Substitutions in a minibinder against a Paenibacillus FUR family regulator

The target is a FUR family transcriptional regulator from Paenibacillus.

Target sequence: MTILLKDASQAMVRSGTRMTAQRQLILEYLFEKLSHPSAEEIHKAIYKDYPKVVSITTIYNNLRTLKELGLVREFYLLNSGVARYDIRLGHHHHLVCGECGRIEDWLGPAPSPVQPGAPLGDHGFLPESFTMEIRGTCQSCANSGGKAQPRAV

Starting binder sequence: DYWETDLKDRMEHFAMRVFIIFGNALHSGDAKAFKKELKKAEASFNSELANLAKSLTPEQKKEMAKRVKKFGKEMKELIKEFLEEIKKQ

Predicted structure:
């Protein structure tokens, strides 16, 4: 992490690339206010608090820069064409509520027999990594009957 | 296992928070604001570590302390570089 941040800061200074006020705002929303948002969700959240301060185009451009600097990870839910952004860079899995669309990180032991570096049964394939998307109903929706607005898939 | 992942996540979050504080201070050229916000972030981080430690065995606390010390040295170096860059503004 610290080596990554040092490299990112040096790249910003050496290339003449500076942290703009708009990029700082986007990063603060990603880090402090939102969970696994799309670019449109970031735009909506910022626009609600700061109308007309940041365009959707500016958000796309800054997300690309943050991804190139290694500060965010872009991912897609299964069968989704909508890019989402994750500030957690380490290996983890996702829990997806089918009722409200909430996405949560699962950091616990993976419920999978796949062992990185060990041959996969008789197939002989040598797995290096895997990622799980676990779909279900979050505790909030199970308790309240799922009245929250679903997120875009 | 969970405590190690939890600790790593909190360290990465703190490091990113310091980077955000640096970016704000770099934009304004305000080293005093950097130091002020850094102090707040450090206090919050230390509180999180204290809470995490409550659930750990003595052996786990010893390992946590080792990792936190290593991380603290890395962060001190990063913070020095950030502060120097802010002062160039």
């Amino acid at each position: 992490m610290t080596i990554l941040l040092k490299d990112a800061s040096q790249a910003m200074v050496r290339s003449g690339t500076r942290m703009t006020a708009q990029r700082q705002l986007i990063l603060e929303y990603l880090f402090e206010k939102l969970s696994h948002p799309s670019a449109e969700e970031i735009h909506k959240a910022i626009y609600k608090d700061y109308p007309k301060v940041v365009s959707i185009t500016t958000i796309y451009n800054n997300l690309r820069t943050l991804k190139e600097l290694g500060l965010v990870r872009e991912f897609y839910l299964l069968n989704s064409g909508v890019a989402r952004y994750d500030i957690r860079l380490g290996h983890h899995h996702h829990l997806v509520c089918g009722e409200c669309g909430r996405i949560e990180d699962w950091l616990g032991p993976a419920p999978s027999p796949v062992q990185p570096g060990a041959p996969l049964g008789d197939h002989g394939f040598l797995p290096e990594s895997f990622t799980m998307e676990i779909r279900g109903t979050c505790q909030s929706c199970a308790n309240s009957g799922g009245k929250a607005q679903p997120r875009a898939v | 296992d969970y405590w190690e992942t939890d600790l790593k996540d909190r360290m990465e979050h703190f490091a990113m928070r310091v980077f955000i504080i640096f970016g704000n201070a770099l934009h304004s050229g305000d080293a005093k604001a950097f130091k002020k916000e850094l102090k707040k972030a450090e206090a919050s981080f230390n509180s999180e570590l204290a809470n995490l430690a409550k659930s750990l065995t003595p052996e786990q606390k010893k390992e946590m302390a080792k990792r936190v010390k290593k991380f603290g040295k890395e962060m001190k170096e990063l913070i020095k570089e950030f502060l120097e860059e802010i002062k160039k503004q």

All the structures and outcomes here are computed predictions, and none has been measured.

1. Q: Does D6→V improve or worsen predicted binding to the target? A: It improves it. D6, in the binder's first helix, has no consistent partner, while valine just grazes target L107. Losing a charge beside that hydrophobic side chain may help, though so light a contact explains little. The V6 variant becomes the template, the best design so far, on which further substitutions are made.

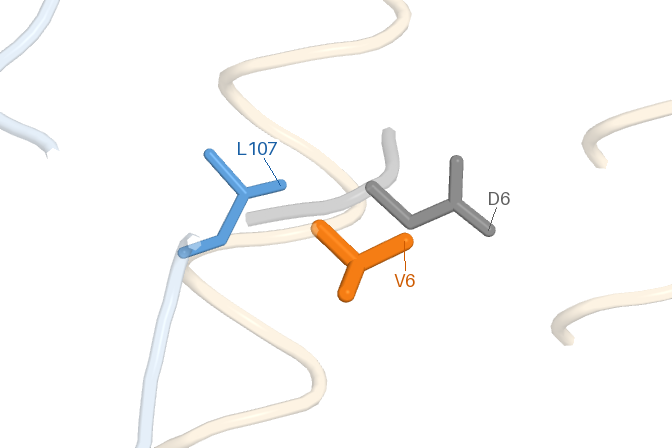
D6→V beside target L107, with the old side chain in gray, the new one in orange and target residues in blue. Throughout, dashed lines are the polar contacts of just the one model drawn; some don't hold up in repeat predictions, and the text doesn't count them.

2. Q: What does R17→L do to the binder's predicted affinity? A: It lowers it sharply. In the template, this first-helix arginine rests against target F31 and forms a salt bridge with target E32. The leucine variant cannot be placed reliably on the target, plausibly because a hydrophobic side chain cannot replace the charge pairing. R17 stays.

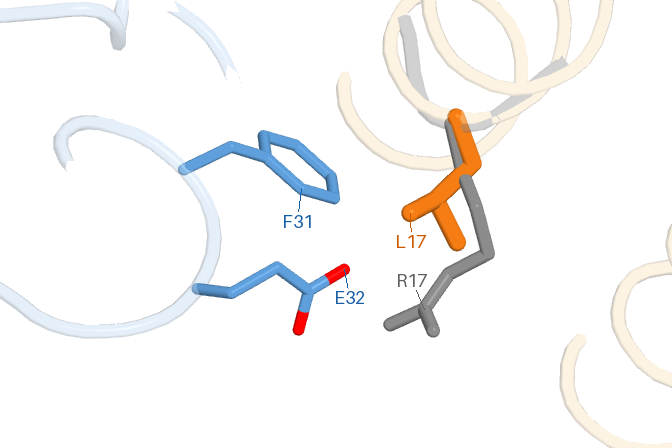
R17→L laid onto the template's pose, with target F31 and E32.

3. Q: Is modelled binding lower or higher after L78→Y? A: Much lower. Binder L78 reaches from the third helix to nestle against target T2, L5 and K6. With tyrosine, the arrangement of the complex becomes uncertain. A larger ring with a polar tip probably fits badly where leucine sits, and the template keeps L78.

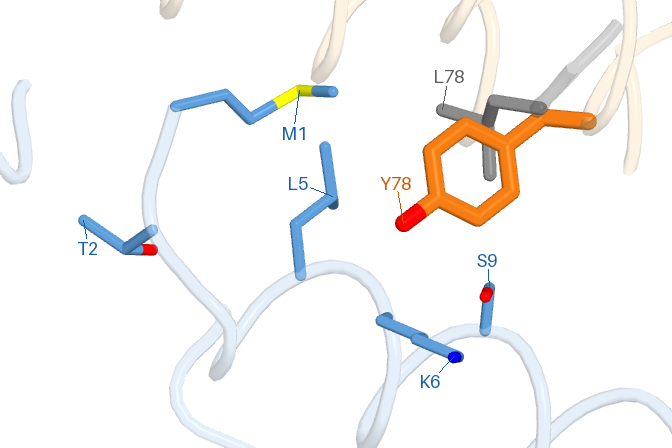
L78→Y with target M1, T2, L5, K6 and S9.

4. Q: Is F19→W expected to improve or worsen binding? A: Worsen it, by a lot. F19, in the binder's first helix, sits in a largely hydrophobic patch formed by target L5, A8, S9, M12, L27 and L71. Tryptophan is also aromatic, yet it yields no dependable binding mode, suggesting that the site has little room for a bigger ring system. F19 is retained.

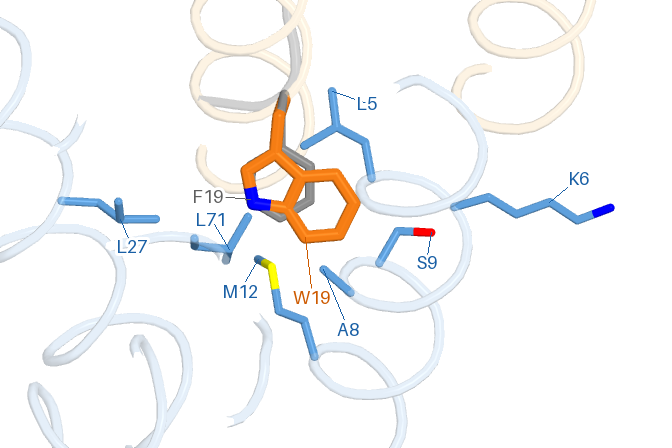
F19→W overlaid on the template's pose, with target L5, K6, A8, S9, M12, L27 and L71.

5. Q: What happens to computed affinity with N24→Y? A: It drops. Binder N24, further along the first helix, hydrogen-bonds to target Q24 and E28. Tyrosine lies against the same residues but makes neither bond. Contact alone seems a poor trade for polar interactions at this spot, so the template is unchanged.

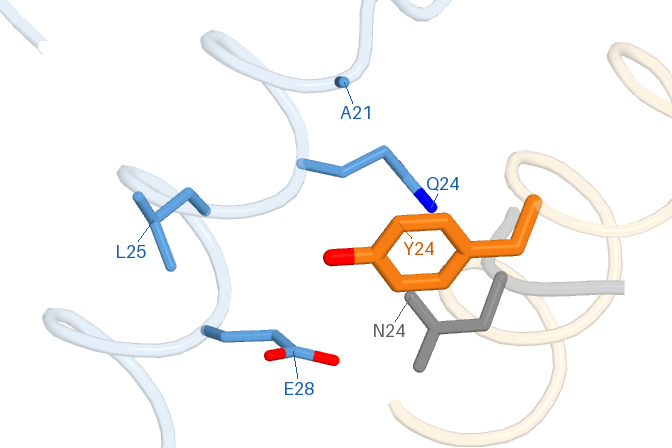
N24→Y with target A21, Q24, L25 and E28.

6. Q: Is predicted binding weaker or stronger after I20→H? A: Much weaker. Binder I20, in the first helix, leans on target F31 and has a backbone hydrogen bond with target Q24. Histidine keeps both, adds a hydrogen bond to Q24 and reaches target L27 and E28, while binder N24 loses its packing against Q24. These contacts do not readily explain the drop, though partly burying a polar ring may be costly. I20 stays.

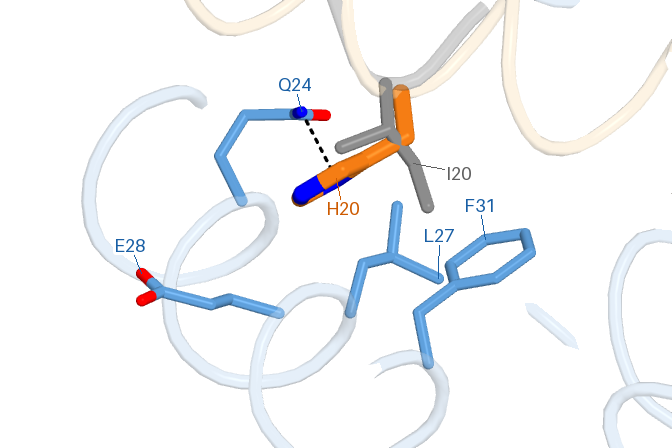
I20→H with target Q24, L27, E28 and F31.

7. Q: Does Y2→T help or hurt modelled binding? A: It hurts it. Y2, at the start of the binder's first helix, lies against G108 in a target loop. Threonine finds no lasting contact, perhaps because it is too short. Binder F19 picks up target M19, but that apparently does not compensate, and the template keeps Y2.

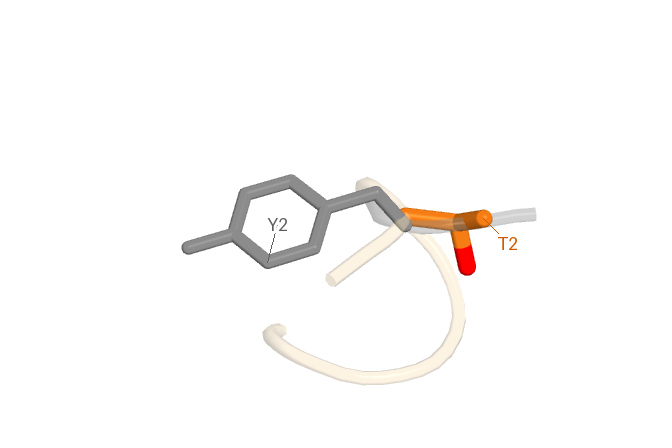
Y2→T with the old binder laid onto the new pose and no target residue near enough to draw.

8. Q: What does H13→L do to predicted affinity? A: It lowers it greatly. H13, in the binder's first helix, sits against target F31. Leucine might seem a natural partner for phenylalanine, but the variant has no trustworthy placement on the target. The flat shape or polarity of histidine may matter here, and H13 remains.

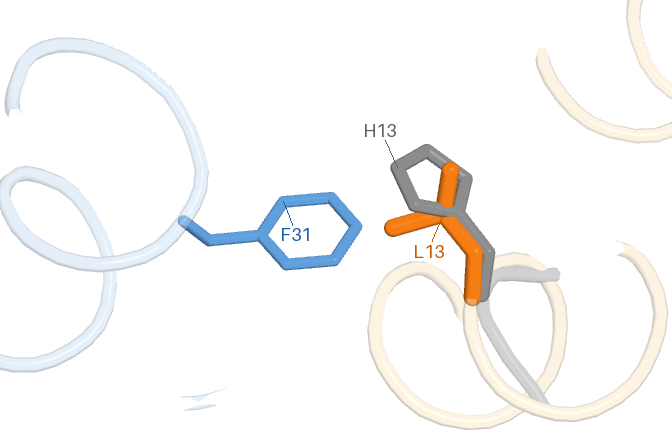
H13→L laid onto the template's pose, with target F31.

9. Q: Is computed binding lower or higher after L26→Y? A: Neither; it is essentially the same. Binder L26, late in the first helix, only brushes target V13, whereas tyrosine settles against both M12 and V13. Target M12 also gains contact with binder F22 and loses it with binder F19, so the changes may cancel out. The template keeps L26.

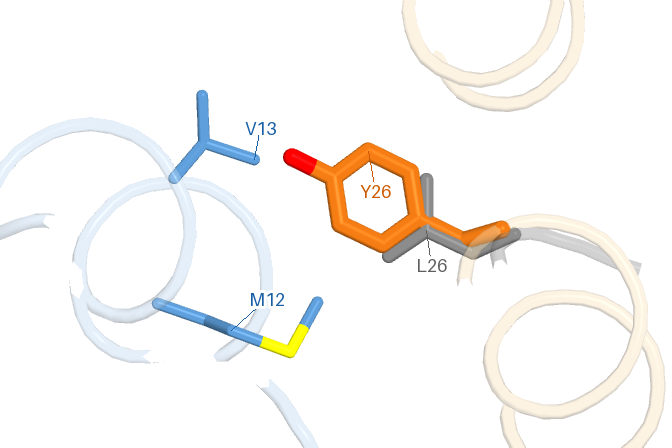
L26→Y with target M12 and V13.

10. Q: Does D9→L improve or worsen predicted binding? A: It worsens it severely. Binder D9, in the first helix, forms a salt bridge with target R88 and touches target L107. Leucine could in principle suit L107, but it cannot pair with arginine. That loss may be why no reliable complex emerges. D9 is kept.

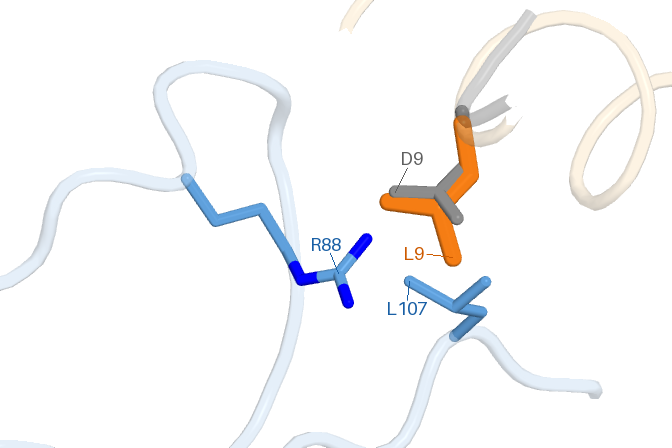
D9→L overlaid on the template's pose, with target R88 and L107.

11. Q: How does Y2→R affect modelled affinity? A: It lowers it. The binder's tyrosine touches target G108, while arginine, despite its length, makes no stable contact. Taken with the threonine result, this suggests that reach alone is insufficient and that the target loop prefers a sizeable nonpolar surface. Y2 stays in the template.

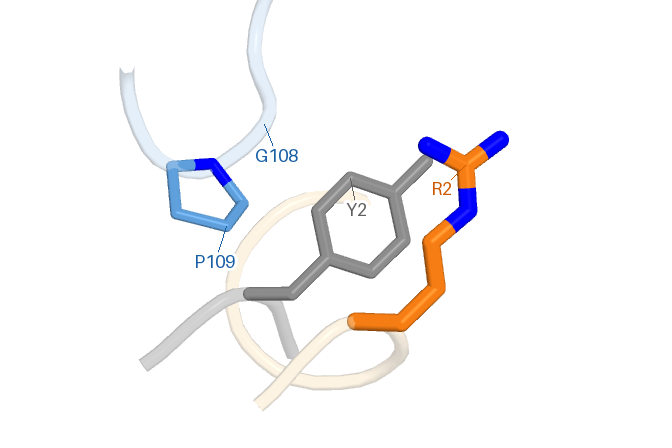
Y2→R with target G108 and P109.

12. Q: Is binding expected to be lower or higher after N24→R? A: Higher. The binder trades asparagine's hydrogen bonds to target Q24 and E28 for salt bridges with target E28 and E32. Unlike tyrosine, arginine complements the charge of this acidic stretch of helix, which probably explains the gain. Binder Y2 also picks up target A110, and binder L26 meets target M12. R24 joins V6 in the template.

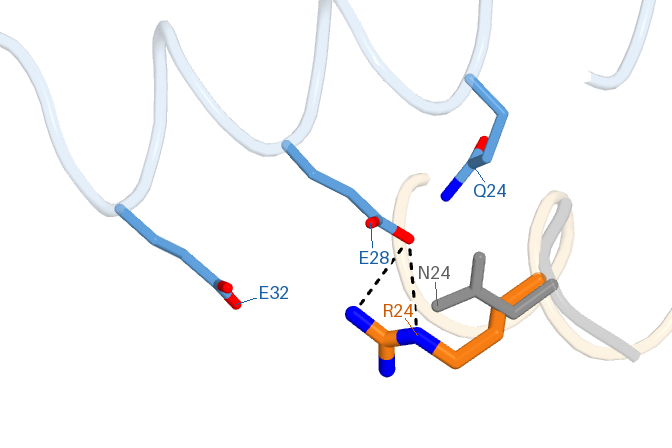
N24→R with target Q24, E28 and E32.

13. Q: Does D9→K strengthen or weaken computed binding? A: It weakens it greatly. Lysine keeps the contact with target L107 and finds a salt bridge with target D105, but it puts a positive charge beside target R88, aspartate's former partner. Binder Y2 and H27 also lose touch with target A110 and T17, respectively. Both substitutions at this position point to the value of pairing with R88, and D9 remains.

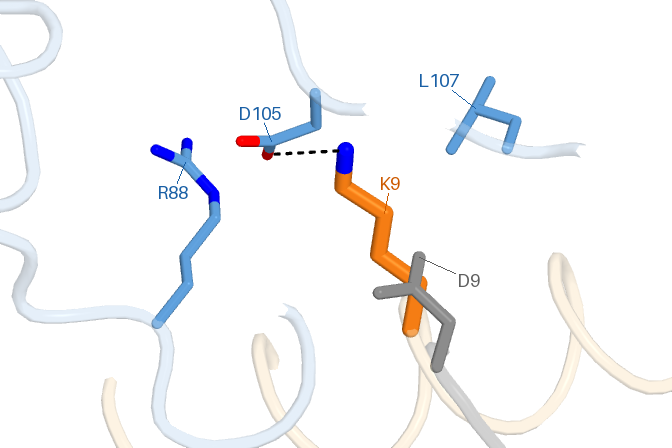
D9→K with target R88, D105 and L107.

14. Q: What does H27→L do to predicted affinity? A: It raises it. Near the end of the binder's first helix, histidine touches target T17. Leucine instead tucks against target M19, T20 and Q24, where it likely suits the methionine and the nonpolar parts of the other side chains. Elsewhere, binder M16 gains target L89 and binder L26 loses target M12. L27 is carried into the template.

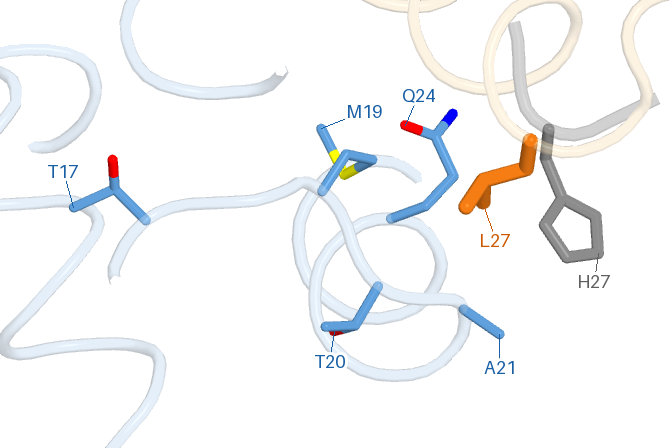
H27→L with target T17, M19, T20, A21 and Q24.

15. Q: Is modelled binding lower or higher after L27→E? A: Far lower. Glutamate gives up the binder leucine's contacts with target M19, T20 and Q24 and merely skims target A21. A charge with no partner seems ill suited to this patch, which fits with leucine also outranking the more polar histidine. The template keeps L27.

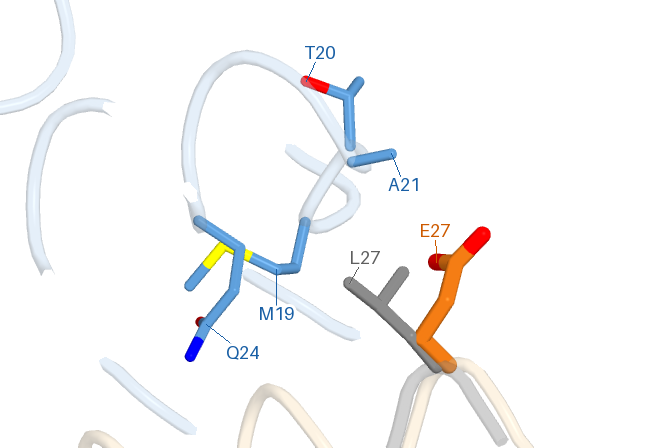
L27→E with target M19, T20, A21 and Q24.

16. Q: Does Y2→L improve or worsen predicted binding? A: Neither; it looks neutral. In the current template, Y2 rests on target A110, which leucine touches only lightly. Leucine may supply enough nonpolar surface where threonine and arginine do not, although those were compared with an earlier template. Y2 is retained.

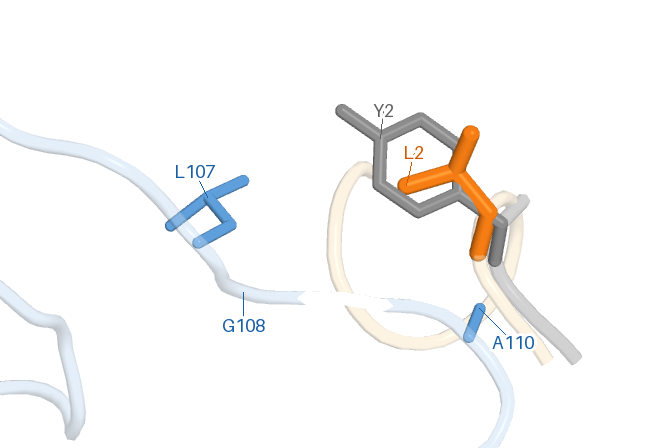
Y2→L with target L107, G108 and A110.

The best design overall is the round 14 variant, carrying D6→V/N24→R/H27→L. It ranks far above the starting binder, and its interface is predicted with confidence.

Final binder sequence: DYWETVLKDRMEHFAMRVFIIFGRALLSGDAKAFKKELKKAEASFNSELANLAKSLTPEQKKEMAKRVKKFGKEMKELIKEFLEEIKKQ

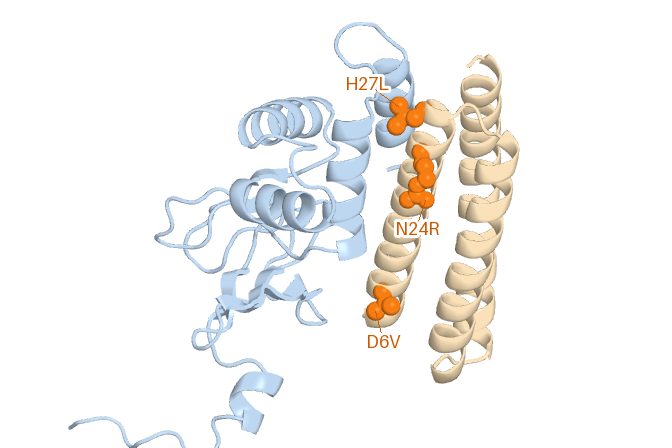
The whole final complex, with the target in pale blue, the binder in pale orange and the side chains changed by D6→V/N24→R/H27→L as orange spheres.

So what does this target want from a binder? The predictions favor a helix with closely fitted, mostly nonpolar side chains: binder F19 in the patch around target L5, M12 and L71, binder H13 and I20 against target F31, and a leucine at binder position 27 beside target M19. From the third helix, binder L78 adds packing around target L5.

They also favor matched charges around that core, with aspartate at binder position 9 for target R88, and arginines at binder positions 17 and 24 for target E32 and E28. Elsewhere on the binder, valine is preferred to aspartate at position 6, while positions 2 and 26 each accept tyrosine or leucine.

The binder changes they disfavor are larger rings at 19 and 78, histidine at 20, leucine at 13, tyrosine at 24, glutamate at 27, threonine or arginine at 2, and loss of the charge pairs at 9 and 17. Extra contacts alone do not ensure better predicted binding: the size, polarity and charge of each side chain appear to matter more.